Side-chain swaps in a minibinder against a DUF1841 protein

The target is a DUF1841 domain-containing protein from Paraburkholderia.

Target sequence: MVTSTEAQLSDRREFYDRQKESQDKTCIMEKYTPGCAPAPGSWLELDEQERISLVETYHRVARIKLPNVTAHAAFHVIVENQIALNLEPVVRAMHRLRNQGLSRHDAIHAISSVVAEHLFDILKTDQNENPEASQASYYAAVERLTAAHWHKGEH

Starting binder sequence: MKKEKIEEKLLKLIAVIESQAPDTIFKAAYEKFKKELSKLSPEEKEKIIKELKEIYEEFSKNQ

Folding the sequences together gives this model.
Amino acid sequence: MVTSTEAQLSDRREFYDRQKESQDKTCIMEKYTPGCAPAPGSWLELDEQERISLVETYHRVARIKLPNVTAHAAFHVIVENQIALNLEPVVRAMHRLRNQGLSRHDAIHAISSVVAEHLFDILKTDQNENPEASQASYYAAVERLTAAHWHKGEH
Amino acid sequence: MKKEKIEEKLLKLIAVIESQAPDTIFKAAYEKFKKELSKLSPEEKEKIIKELKEIYEEFSKNQ
């Protein structure tokens, strides 16, 4: 006879966590909110301009003032696309940041800051860097990202 | 006359290229992106760098 007690306790906790995650991931694609992950298939079927417009609309309806709402929305879309494509370093970062107490919106901003810094580095030093090293640098920066690190405002 | 800002077009292009590239195609999109950026004047590059710094600070100063 195999013990079933440990397996049953693990199943109950995993089942509970899975149900909460499923509710957080399900959202209606008529409008975008950063607090609710869009369904990956529905999100990826949209045109890129449609995705940017949805994110812009959220920020305008929420009365969030931004110097360039389109550029801000483009970074949201980059992060949401990476999550929808199941890019594992980004998916792990989202899960980690949420467990560390960030709202989903703040977690998107934290990951977006890494994207922005990465693009900045490409523009400043990219003449000598190969694409594999650049991608690995981005993944490594995303994997190091924590809520505490982001609150400091420096890496 | 309404003018589209060059930096907004480049940021949208960056987003499209990155969002459509699976890991193996990312390298081709990255190299194409670098070539398009190299066609810009140093003044245009500096303007885009300045915009990216402001965007980074925007995302890093979450209150």
């Amino acid at each position: 006879m195999v013990t079933s007690t440990e397996a049953q306790l693990s199943d109950r906790r995993e089942f509970y966590d899975r149900q909460k995650e499923s509710q957080d991931k399900t959202c209606i694609m008529e409008k975008y909110t950063p607090g609710c992950a869009p369904a990956p298939g529905s999100w990826l079927e949209l045109d890129e301009q449609e995705r940017i417009s949805l994110v812009e609309t959220y920020h305008r309806v929420a009365r969030i003032k931004l110097p360039n709402v389109t550029a801000h929305a483009a970074f949201h879309v980059i992060v949401e696309n990476q999550i929808a494509l199941n890019l594992e370093p980004v998916v792990r970062a989202m899960h980690r940041l949420r467990n560390q107490g960030l709202s989903r919106h703040d977690a998107i901003h934290a990951i977006s800051s890494v994207v922005a810094e990465h693009l900045f580095d490409i523009l400043k030093t990219d003449q000598n860097e190969n694409p594999e090293a650049s991608q690995a640098s981005y993944y490594a920066a995303v994997e190091r990202l924590t809520a505490a690190h982001w609150h400091k405002g420096e890496h | 006359m309404k003018k589209e800002k060059i930096e907004e077009k480049l940021l949208k292009l960056i987003a499209v290229i990155e969002s459509q590239a699976p890991d193996t195609i990312f390298k081709a999109a990255y190299e194409k992106f670098k070539k398009e950026l190299s066609k810009l004047s140093p003044e245009e590059k500096e303007k885009i760098i300045k915009e990216l710094k402001e965007i980074y600070e925007e995302f890093s100063k979450n209150q």

Nothing here is measured; every structure and every effect on binding is a computed prediction.

1. The first variant carries K53W, E58V and F59E in binder helix 3. K53 rests on target F120, E58 touches L66 and hydrogen-bonds to H72, and F59 sits among target H72, F75, H109, S112 and S113. By the model's reckoning, this is a far weaker binder than the starting design, which stays. No reliable placement on the target emerges. Putting a charge in the phenyl ring's pocket is a plausible cause, though the swaps are not separated.

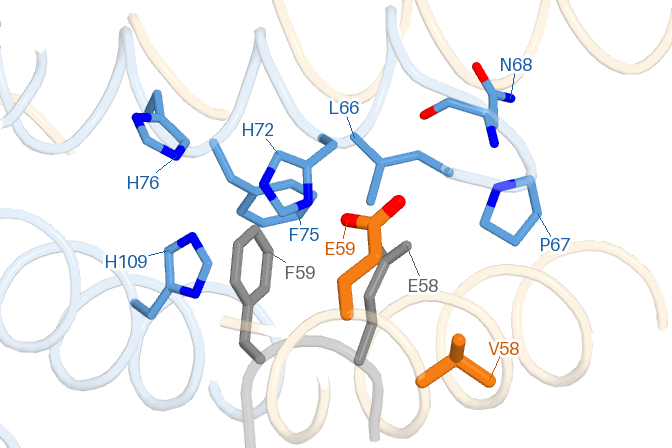
F59E and E58V, laid onto the earlier design's pose near target L66, H72, F75 and H109, with old side chains gray, new ones orange and target residues blue. Throughout, dashed lines are the polar contacts of just the one model drawn; the discussion ignores those that don't recur across predictions.

2. E8Y and L11W put aromatic rings on helix 1, where E8 hydrogen-bonds to target N68 and L11 only grazes A71 and A74. For this variant, the modelled interface binds about as well as before, and neither swap is kept. Y8 lies against target Q49, I52 and T70, and W11 against A71 and F75. The binder also shifts, so the rings may simply trade one fit for another.

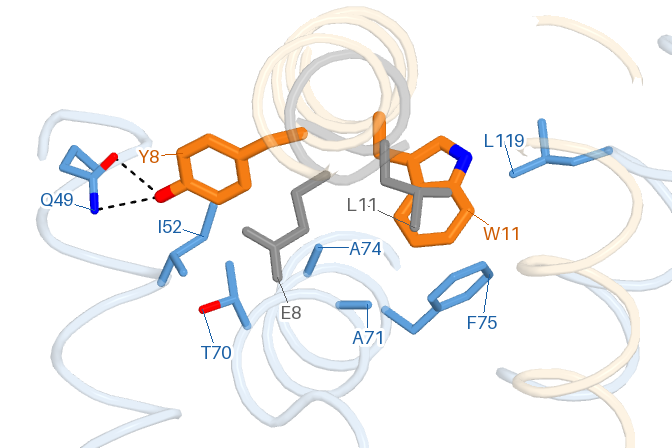
L11W and E8Y beside target Q49, I52, T70, A71 and F75.

3. F26Q replaces a helix 2 ring that leans on target Q135, and Y56R a helix 3 ring on target S113 and E117. Following these swaps, predicted binding is essentially unaltered, and the starting design stands. Q26 hydrogen-bonds to Q135, while R56 keeps the tyrosine's partners and adds target A116. Both sites seem to tolerate polar side chains, in keeping with their polar neighbors.

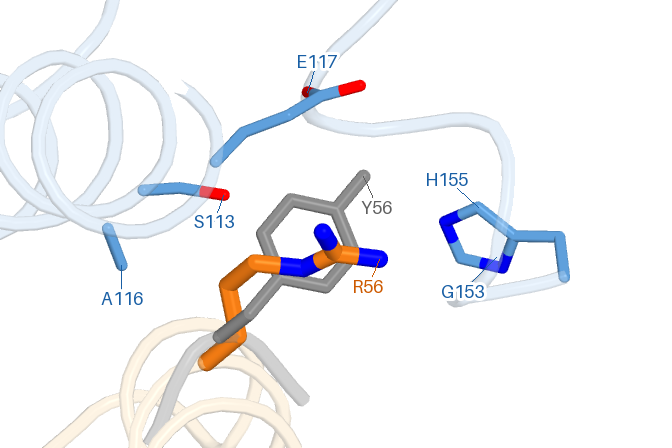
Y56R near target S113, A116 and E117.

4. Next come D23Q in the binder's first loop, K27R and K34E in helix 2, and F59T. D23 hydrogen-bonds to target Y139, K27 touches P131, K34 has no stable partner, and F59 fills its pocket. Computed binding strength seems far lower than for the starting design, so the variant is dropped. The model cannot settle on a bound arrangement. As in variant 1, losing the F59 ring is a likely contributor.

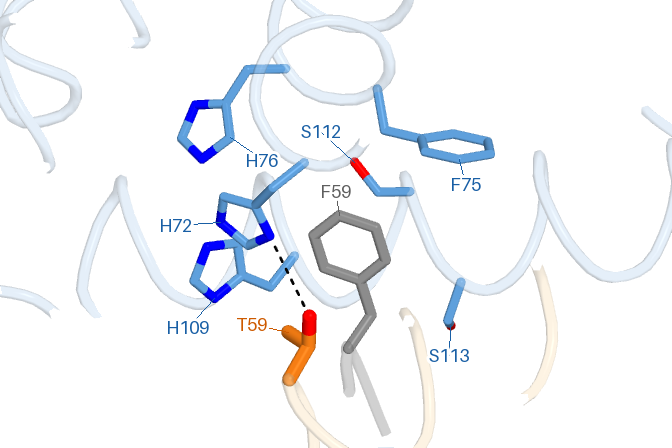
F59T with target H72, F75, H109, S112 and S113.

5. V16A trims a helix 1 side chain touching target E48, and K27L removes a charge next to target P131. In this variant, the predicted bond with the target is about as strong as in the starting design, which is retained. A16 loses the contact, while L27 reaches target P131 and E132. The valine's contact appears to be worth little, unless gains elsewhere offset its loss.

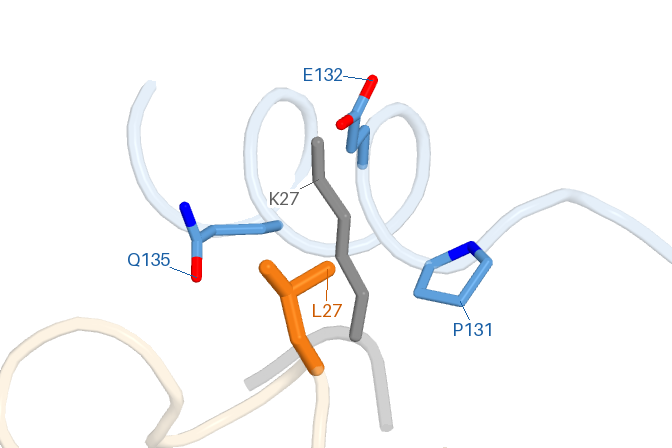
K27L beside target P131, E132 and Q135.

6. K12T, F26Q and L52F alter each helix in turn. K12 lies on target T70, F26 on Q135, and L52 on the hydrophobic patch of F75, L119 and L123. With these swaps in place, predicted binding falls, and they are discarded. T12 loses its contact, Q26 again hydrogen-bonds to Q135, and F52 keeps the leucine's partners. Since variant 3 tolerates F26Q, the shorter T12 or crowding by F52 is the likelier cost.

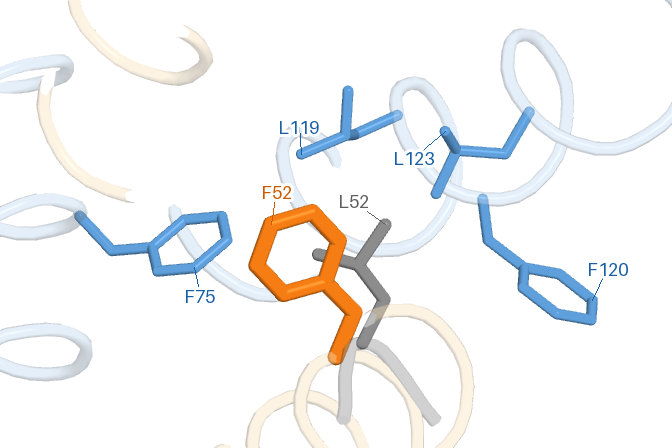
L52F among target F75, L119, F120 and L123.

7. I49K and I55M both lie in helix 3, where I49 touches target F120 and L123, and I55 touches F75. By the model's reckoning, the variant is a stronger binder than the start and becomes the best design so far. K49 keeps both partners, presumably through its aliphatic stem, and M55 spreads over target A71, H72 and F75. Flexible methionine may follow this surface better than branched isoleucine, although neither swap is tested alone.

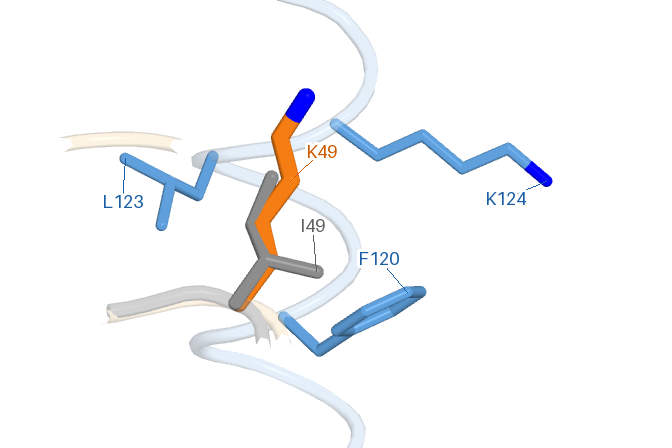
I49K next to target F120, L123 and K124.

8. This variant combines E7Q, K34T and F59N. In the best design so far, E7 in helix 1 hydrogen-bonds to target T70, K34 bonds to the backbone of Q127, and F59 occupies its pocket. The modelled interface binds far worse, and the swaps are set aside. There is no trustworthy complex to inspect. Small, polar asparagine probably cannot stand in for the ring, and the two hydrogen bonds may also matter.

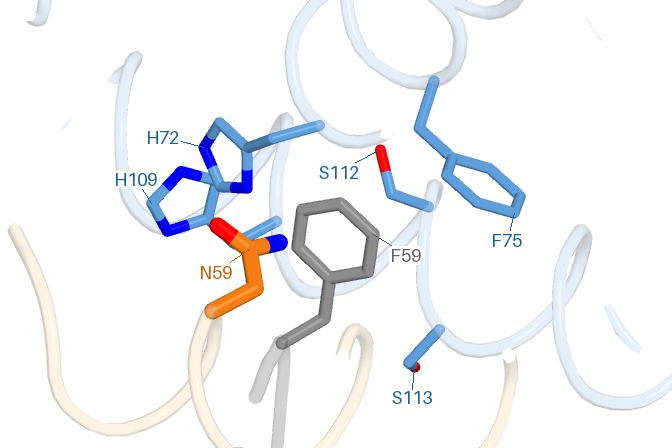
F59N with target H72, F75, H109, S112 and S113.

9. A15K lengthens a helix 1 residue that now only brushes target E48, and I25F enlarges a helix 2 residue with no lasting contact. Following these swaps, predicted binding is enhanced, and both carry forward. K15 hydrogen-bonds to target Q49 and lies along I52, while F25 finds no regular partner. The contacts point to the lysine, whose charge may also suit nearby E48, but a contribution from F25 cannot be excluded.

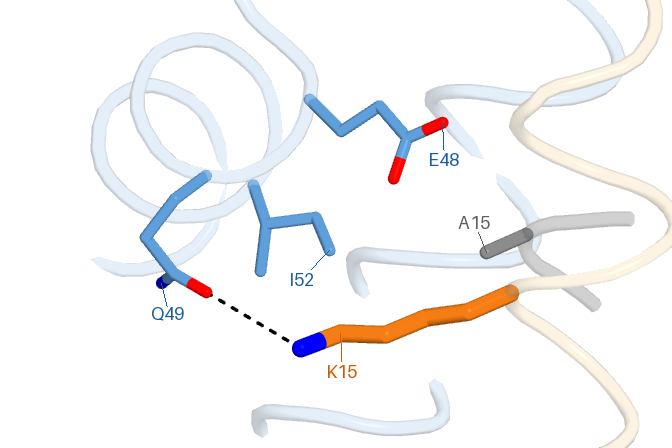
A15K beside target E48, Q49 and I52.

10. The swaps are E18N, K34R, Y56R and F59H. E18, in helix 1, touches target V77 and I78 and forms a salt bridge with R51, but sits close to the like-charged E48. K34 skims target I122, Y56 touches S113 and E117, and F59 is in its pocket. Computed binding strength seems far lower than for the best design so far, which stays. N18 hydrogen-bonds to target N81, R34 to N128, and R56 pairs with E117. H59 stays in the pocket but loses target H72 and H109, which may outweigh the added polar bonds.

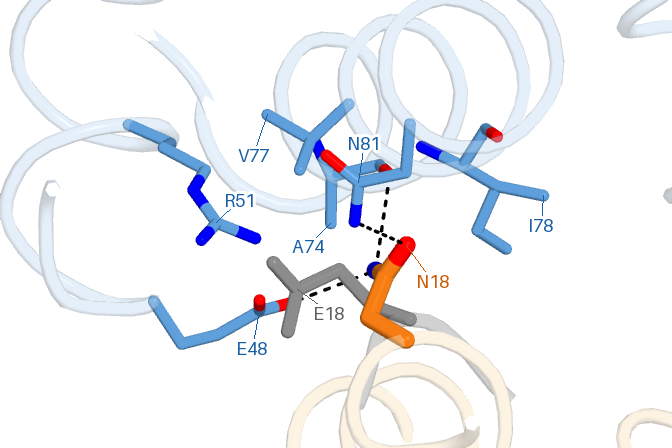
E18N among target E48, R51, V77, I78 and N81.

11. Y30M is tried with Y56R and F59N. Y30, in helix 2, lies against target I122, P131 and S134 and hydrogen-bonds to the E129 backbone; binder Y56 and F59 sit as before. In this variant, the predicted bond with the target is far weaker than in the best design so far, and nothing is kept. No dependable binding position is found. Losing F59 again looks the likeliest cause, perhaps compounded by losing Y30.

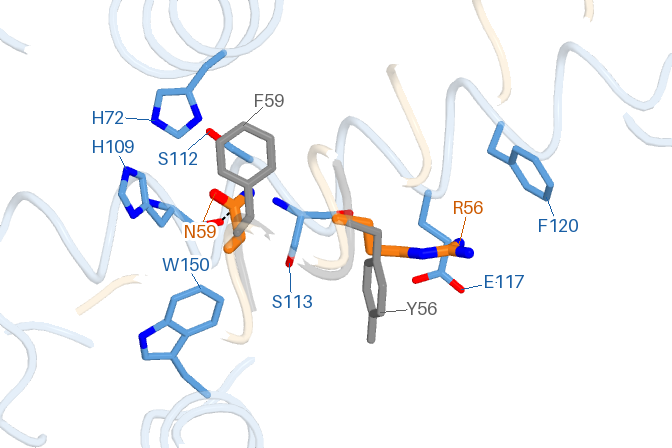
F59N and Y56R near target H72, H109, S113, E117 and W150.

12. I14L and E18A both change helix 1. I14 touches target A71, A74 and F75, and E18 still lies near both E48 and R51. With these swaps in place, predicted binding rises, giving a new best design so far. L14 has the same partners, and A18 keeps only the backbone hydrogen bond to target N81. Relief of repulsion from E48 may be worth more than the lost salt bridge, though leucine could also fit better.

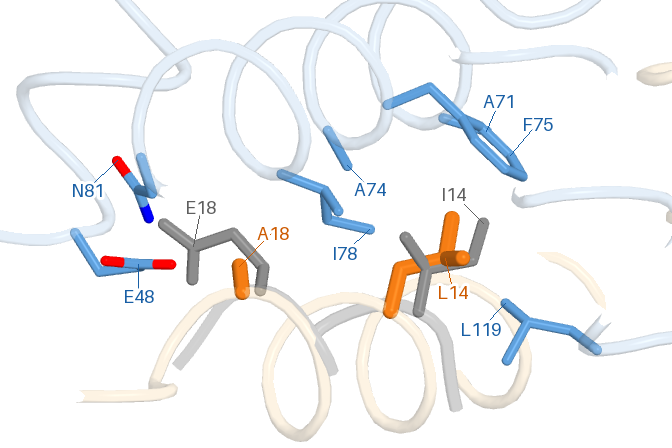
E18A and I14L with target E48, A71, A74, F75 and N81.

13. F33L and L37I in helix 2 come with Y56K. F33 covers target L119, I122 and L123, L37 touches L123, and Y56 touches S113 and E117. By the model's reckoning, the variant is a stronger binder than the best design so far and replaces it. L33 keeps only L119, I37 keeps L123, and K56 lies on target A116 and forms a salt bridge with E117. That pairing may help, but arginine here gives no gain in variant 3 and makes the same bridge in variant 10, so the helix 2 swaps may matter too.

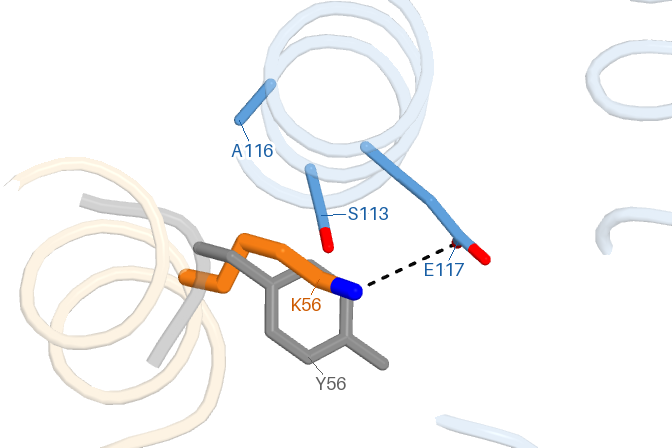
Y56K beside target S113, A116 and E117.

14. L52V, M55F, E58W and F59Y rework helix 3. L52 touches target A116, L119 and F120, M55 covers A71, H72 and F75, E58 grazes L66 and P67, and F59 holds its pocket. For this variant, the modelled interface binds worse, and all four are dropped. V52 keeps its partners, F55 adds target N68, W58 spreads across L66, P67, H72 and H109, and Y59 hydrogen-bonds to H72 but loses F75. The wider contact does not explain the decline; crowded rings or a looser fit of valine might.

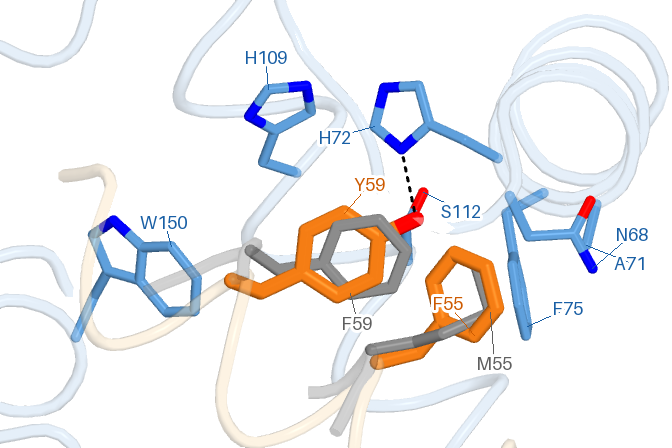
F59Y and M55F among target N68, A71, H72, F75, H109 and W150.

15. V16F, P22G and E31N fall in helix 1, the first loop and helix 2. Of the old residues, only P22 has a regular partner, target L85. Following these swaps, predicted binding is about unchanged, and none is adopted. F16 makes no lasting contact, G22 just brushes target L85 and L87, and N31 grazes P131. These positions appear peripheral to the interface.

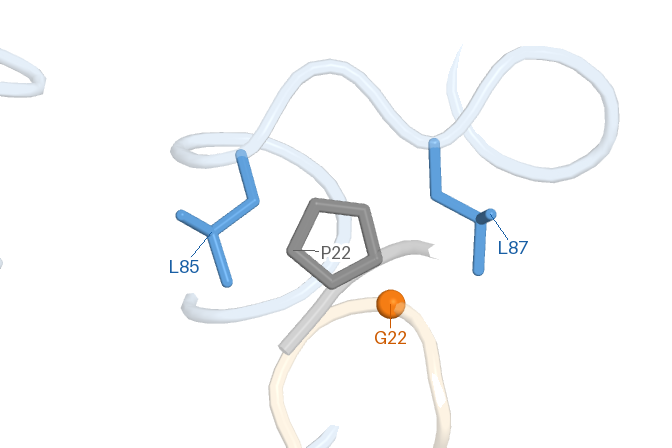
P22G near target L85 and L87.

16. K27L and Y30K are combined with L52V and E58W. K27 touches target P131, Y30 lies on I122, P131 and S134, L52 sits on the hydrophobic patch, and E58 skims L66 and P67. Computed binding strength seems lower than for the best design so far, which stands. K30 hydrogen-bonds to target E129 and S134 but loses the ring's packing, while binder L27, V52 and W58 repeat their earlier contacts. The missing ring may be the cost, as may L52V and E58W, both shared with variant 14.

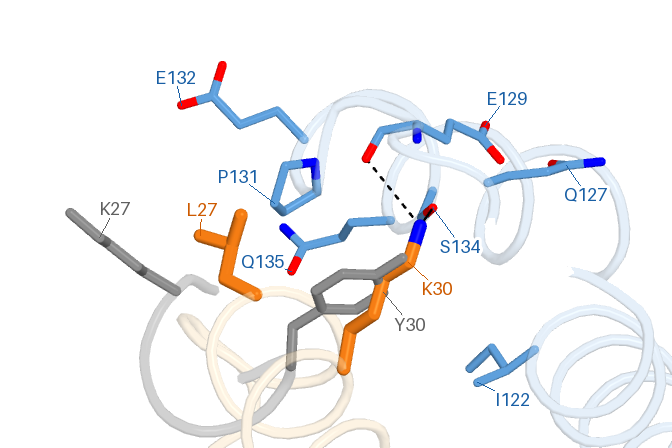
Y30K and K27L with target I122, E129, P131, E132 and S134.

17. A21G, P22G and D23K change the first loop, and K47M changes helix 3. A21 grazes target L85 and P22 rests on it, while D23 and K47 have no stable contact at this stage. In this variant, the predicted bond with the target is stronger than in the best design so far, and all four swaps are kept. K23 lies along target N86 and L87, with backbone-mediated hydrogen bonds to N86 and Y139; the glycines and M47 make little or no contact. A more flexible loop may let the lysine reach these partners, though no swap is isolated.

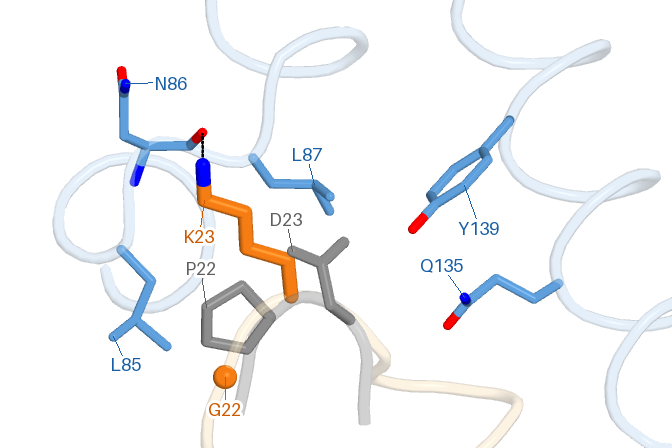
D23K and P22G beside target L85, N86, L87 and Y139.

Variant 17 is the best design overall, with a confidently modelled interface and far stronger predicted binding than the start. It accumulates the swaps of variants 7, 9, 12, 13 and 17.

Final binder sequence: MKKEKIEEKLLKLLKVIASQGGKTFFKAAYEKLKKEISKLSPEEKEMIKKELKEMKEEFSKNQ

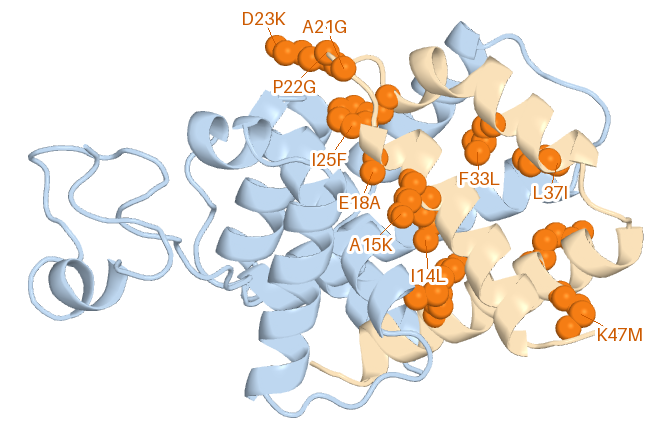
The whole final complex, with the target pale blue, the binder pale orange and side chains that differ from the start as orange spheres.

The predictions most consistently favor phenylalanine at binder position 59, in the pocket of target H72, F75, H109, S112, S113 and W150. Every variant replacing it fares worse, least so with tyrosine, although each also carries other swaps. They also favor medium-sized hydrophobic side chains, binder L14, L33, I37, L52 and M55, over the target surface running from A71 and F75 to L119, F120 and L123. Binder Y30 is best left aromatic, against target P131 and S134.

Around that core, the favored designs use lysines: binder K15 at target E48 and Q49, K23 at N86, K49 across F120 and L123, and K56 at E117. Position 18 is small and uncharged, and the first loop accepts glycines. All these gains arise in combination, so individual credit remains an inference. The predictions argue against a small or polar residue at 59, an acid near target E48, and possibly any resizing of binder L52. They give no reward for large rings that merely add contact at binder positions 8, 11, 55 and 58.